The target is an inosine/xanthosine triphosphate pyrophosphatase family protein from Pseudomonas.

Target sequence: MSPPSLADFIIVTSNQTKIREYGRFAGAGLRIQEGEDLAEVMGSPDEVLIYKALAAGEGRMVEDAILVIDGEPVVDTKYRVSALRRGECAVGTPVIWQVRLGVLLNGTVYGYLGETPGTICEMVTPGYGVDPVILVNGVGKSLAQLELEGEKDTFSARRLAMKAVVEKAPYLHVQASSISPWQGAYQGE

Starting minibinder: GLSIAEQIRRAEVLLQQQQDSLAARRARTGGKILYDDSAEEKAEFEEMIRNFDAFIADLRRQQQ

All structures and binding outcomes here are computed predictions, not measurements.

## Mutant 1

With Q18M, S21E and R28F in place, the target is predicted to be engaged less well than by the starting design. On helix 1, E21 trades serine's hydrogen bond to target R20 for a salt bridge and adds hydrogen bonds to target Q16 and T17. M18 only grazes target Y128, F28 loses a faint contact with target E34, and the pose shifts. These contacts do not explain the decline. The start remains the current lead.

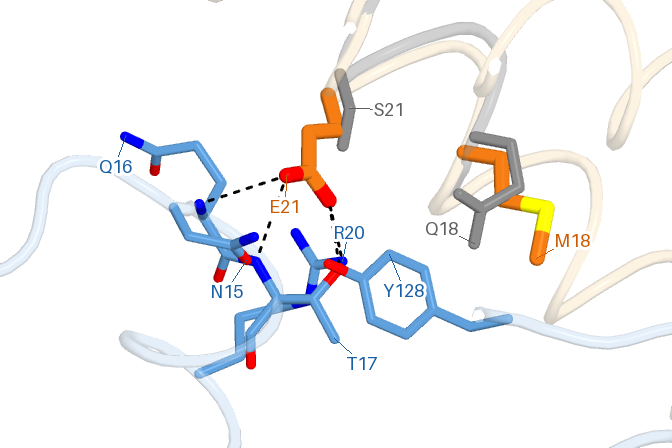
S21E and Q18M near target Q16, T17, R20 and Y128, with old side chains gray, new ones orange and target residues blue. These views use one predicted model apiece and draw its polar contacts as dashes; the discussion ignores those that don't recur across predictions.

## Mutant 2

Consider L14M, which is predicted to improve binding. Like leucine, this helix 1 methionine rests against target E147 and L148. The pose shifts, bringing binder A24 onto target Q16 and taking binder M48 off target G127, so the more flexible side chain may let the helix settle differently. This becomes the current lead.

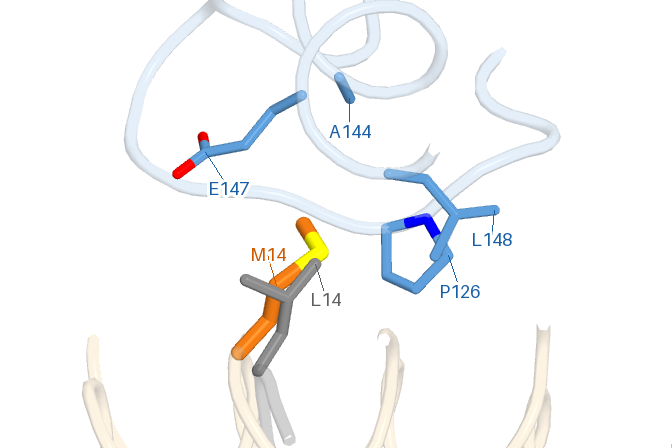
L14M beside target P126, E147 and L148.

## Mutant 3

Predicted binding, given L2D, I33R and F52Y, drops. Loop residue R33 gains a salt bridge and a backbone hydrogen bond with target D37. However, D2 gives up leucine's packing against target E149, and Y52 on helix 2 keeps target P126 but loses G127. The shifted pose also breaks the hydrogen bond from binder N51 to target R85. The losses may outweigh the new loop contacts.

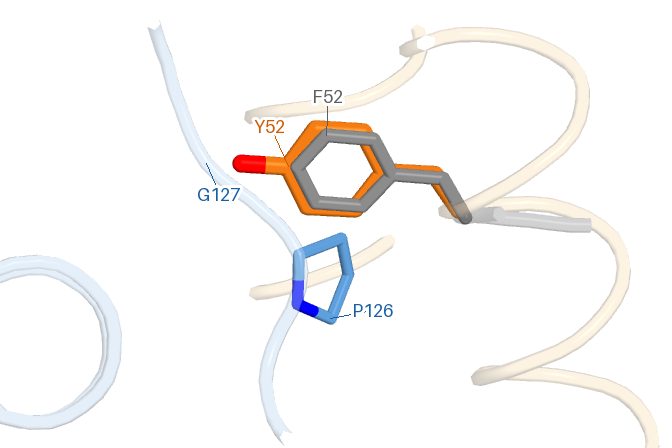
F52Y beside target P126 and G127.

## Mutant 4

If E44M, F45T and M48T are made on helix 2, the binder is expected to bind better. Where glutamate met only target V81, M44 also reaches Y128 and G129, plausibly because a nonpolar chain suits this patch. As the pose shifts, position 48 leaves target Y128 to sit against G127 and hydrogen-bond to R85. Position 45 has no lasting contact either way. All three carry forward, their separate shares unknown.

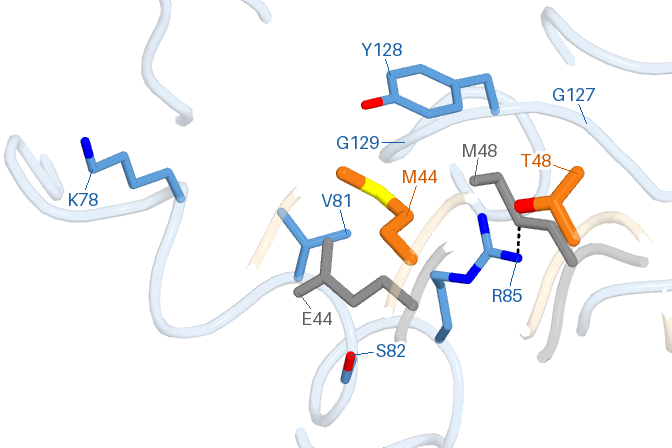
E44M and M48T among target V81, R85, G127, Y128 and G129.

## Mutant 5

M14L, R25I and E40Y together appear to improve modelled binding. On helix 2, Y40 lies against target K78 and V81, whereas glutamate touched Y79; the ring may cover their hydrocarbon surfaces well. The restored L14 keeps methionine's partners, and I25 merely brushes target Q16. The trio gives the current lead, without showing that leucine itself beats methionine.

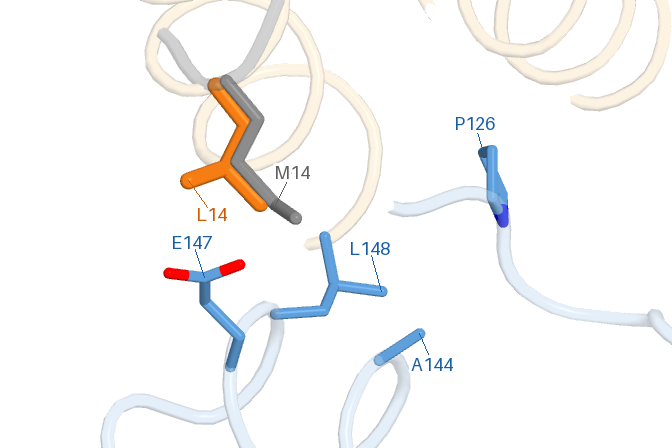
M14L beside target P126, E147 and L148.

## Mutant 6

The binder is changed by A11W, Y40E and T45V. What follows is weaker predicted binding. W11 on helix 1 covers target T125, P126 and L148, well beyond alanine's reach, and position 45 still skims target Y128. E40 surrenders the packing against target K78 and V81, a plausible cost, though binder L2 and N51 also lose contacts.

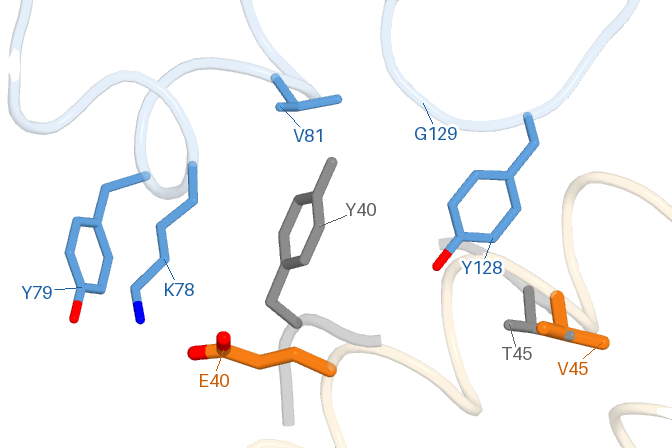
Y40E and T45V near target K78, Y79, V81 and Y128.

## Mutant 7

With A11R, D36I and E47R in place, predicted engagement is far worse than for the current lead. No reliable pose emerges. Binder A11 and D36 had only marginal contacts, but E47 on helix 2 formed a salt bridge with target R85. Reversing that charge may turn attraction into repulsion.

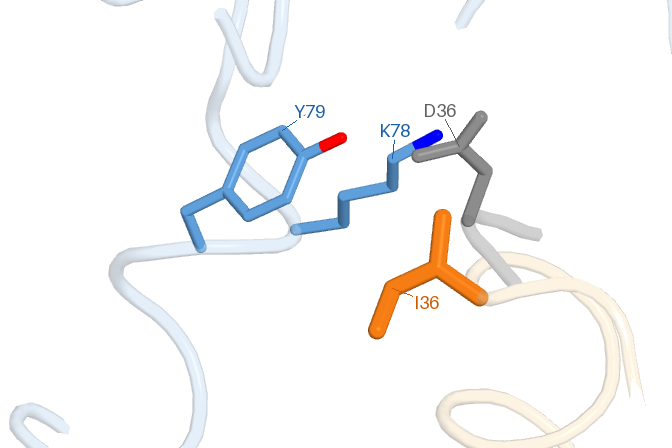
D36I, laid onto the earlier design's pose, near target K78 and Y79.

## Mutant 8

Consider L2R, A11W and Q17W, which together worsen computed binding. W11 again covers target T125, P126 and L148, and W17 keeps target R20 while adding E147. R2 only grazes target L148, where leucine packed against both L148 and E149. Both mutants carrying W11 lose the bond from binder N51 to target R85, hinting that the bulky ring disturbs its surroundings.

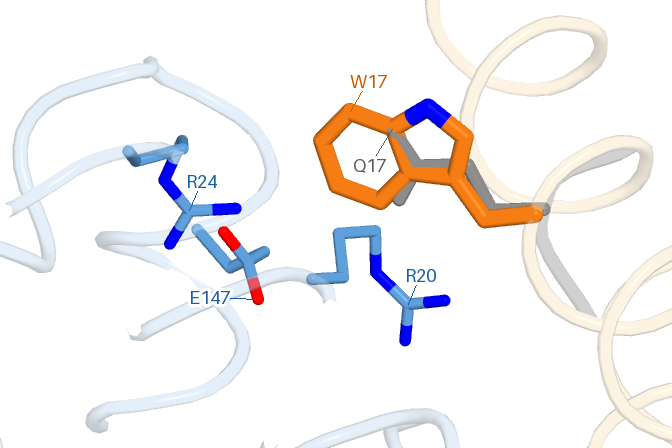
Q17W near target R20, R24 and E147.

## Mutant 9

Modelled binding, given L14Q, Q18F and Y40I, stays about level. Polar Q14 loosens contact with target E147 and L148, while F18 turns a faint touch on target Y128 into packing. I40 retains target K78 and swaps V81 for Y79. Gains and losses may cancel, and the current lead stands.

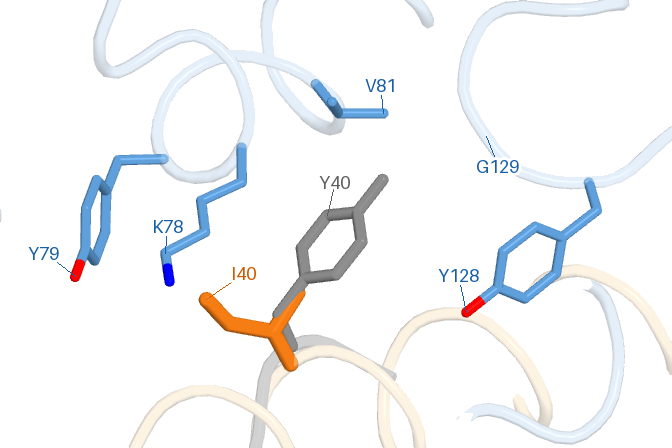
Y40I near target K78, Y79 and V81.

## Mutant 10

If Q18H, A24T and G30A are made, the binder is expected to bind about equally well. H18 settles against target Y128, T24 meets target Q16 as alanine did, and position 30 stays clear of the interface. Binder F52 loses target G127, perhaps offsetting the gain. None is kept.

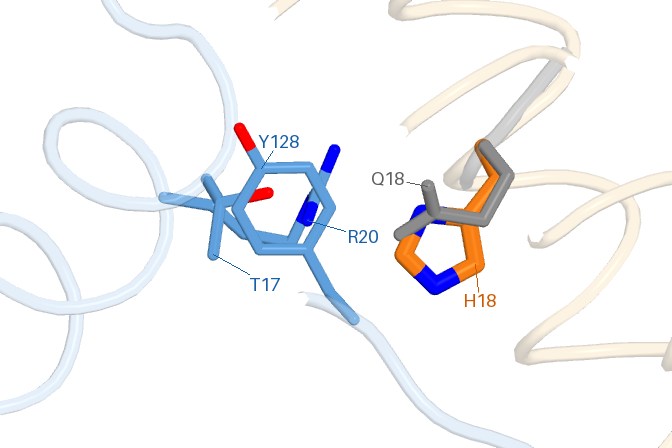
Q18H near target T17, R20 and Y128.

## Mutant 11

L14Q, E41R and D53K appear to impair predicted binding severely, and the binder cannot be placed with confidence. E41 on helix 2 had touched target N15 and hydrogen-bonded to the backbone of target Q16, while binder D53 had no stable partner. Since L14Q is tolerated in mutant 9, albeit in different company, suspicion falls on the charge reversals, particularly E41R.

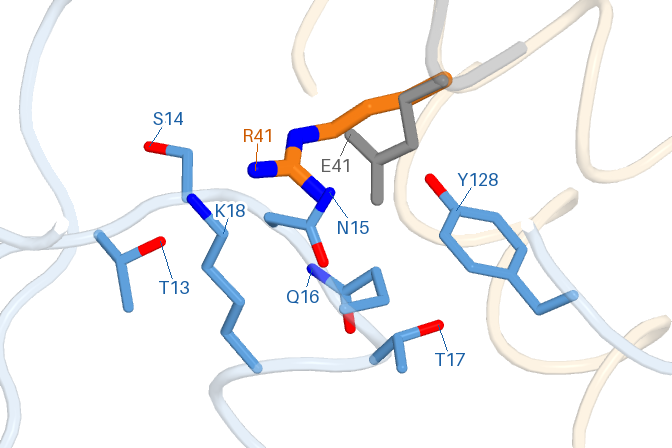
E41R, laid onto the earlier design's pose, near target N15, Q16 and K18.

## Mutant 12

The binder is changed by R10K, R28Y and F52P. A large predicted impairment follows, with no trustworthy pose. Previously, R10 hydrogen-bonded to the backbone of target L148 and E149, R28 touched target S14, and F52 covered target P126 and G127. Proline may distort helix 2 and lysine may not reproduce arginine's bonds, but neither is tested alone.

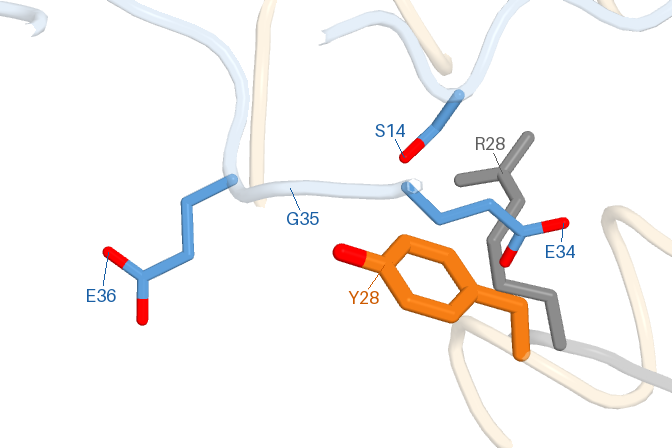
R28Y near target S14, E34 and E36.

## Mutant 13

With G30A in place, the target is predicted to be engaged about as well as by the current lead. Neither residue makes a lasting target contact from this loop, so the added methyl group probably has little to do. Glycine stays.

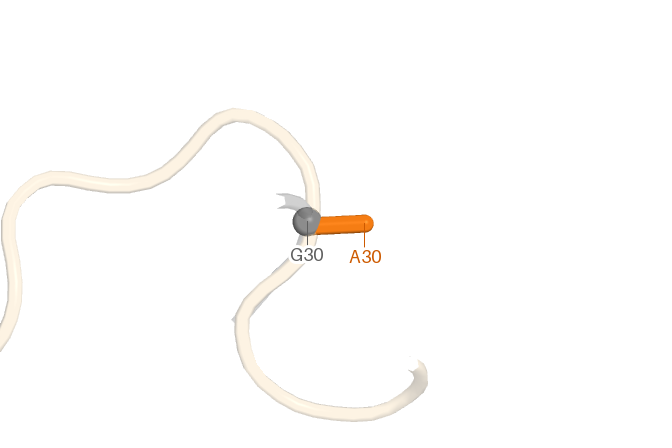
G30A, with no target residue close enough to draw.

## Mutant 14

Consider Q18H, D37E and N51T, which leave computed binding roughly unchanged. H18 again meets target Y128. Binder E37 exchanges a salt bridge with target K78 for bridges to K18 and K52, yet remains near the target's acidic D37 and E40. The shorter T51 loses the hydrogen bond to target R85. These effects may balance, and the current lead holds.

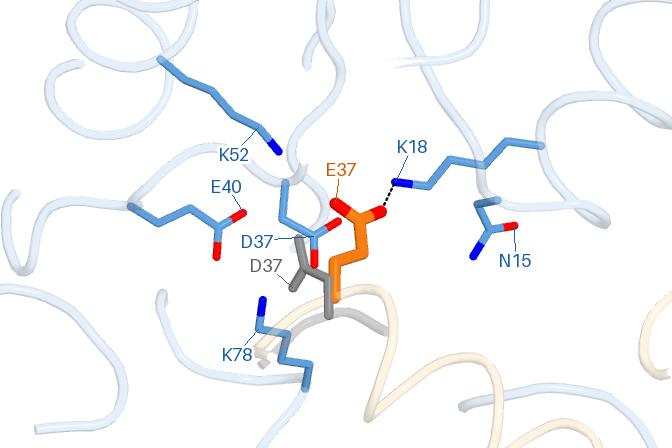
Binder D37E among target K18, D37, E40, K52 and K78.

## Mutant 15

Predicted binding, given R10F, E47D and T48L, falls. F10 still touches target L148 but cannot supply arginine's hydrogen bonds. D47 loses the salt bridge to target R85, probably for lack of reach. L48 spreads over target P126, G127 and Y128 but forfeits threonine's hydrogen bond to the G127 backbone. Extra packing seems not to repay these polar losses.

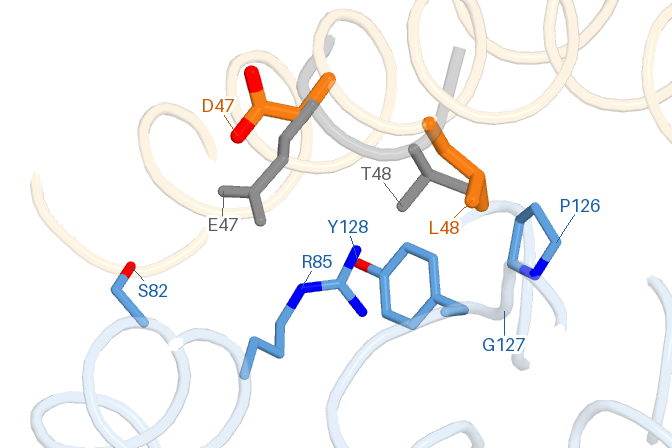
T48L and E47D near target R85, P126, G127 and Y128.

## Overall lead

Mutant 5 is the best design, predicted to bind far better than the start. It differs by R25I, E40Y, E44M, F45T and M48T.

Final sequence: GLSIAEQIRRAEVLLQQQQDSLAAIRARTGGKILYDDSAYEKAMTEETIRNFDAFIADLRRQQQ

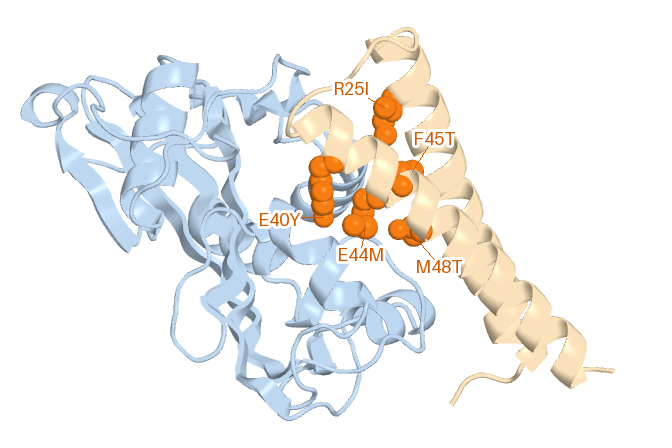
The final complex, target pale blue and binder pale orange, with side chains that differ from the start as orange spheres.

The predictions favor nonpolar binder side chains at 2, 14, 52 and 55, covering target P126, G127 and E147 to E149; either leucine or methionine serves at 14. They also favor designs with tyrosine at 40 and methionine at 44, around target K78, V81 and Y128.

The favored polar contacts are arginine at 10, glutamate at 41 and threonine at 48, all bonding to target backbone, plus glutamate at 47 facing target R85. Designs fare worse in the models with charge reversals at 41 or 47, a charge at 2, tryptophan at 11 or proline at 52. Most of these preferences come from combined replacements, so each position's share remains an inference.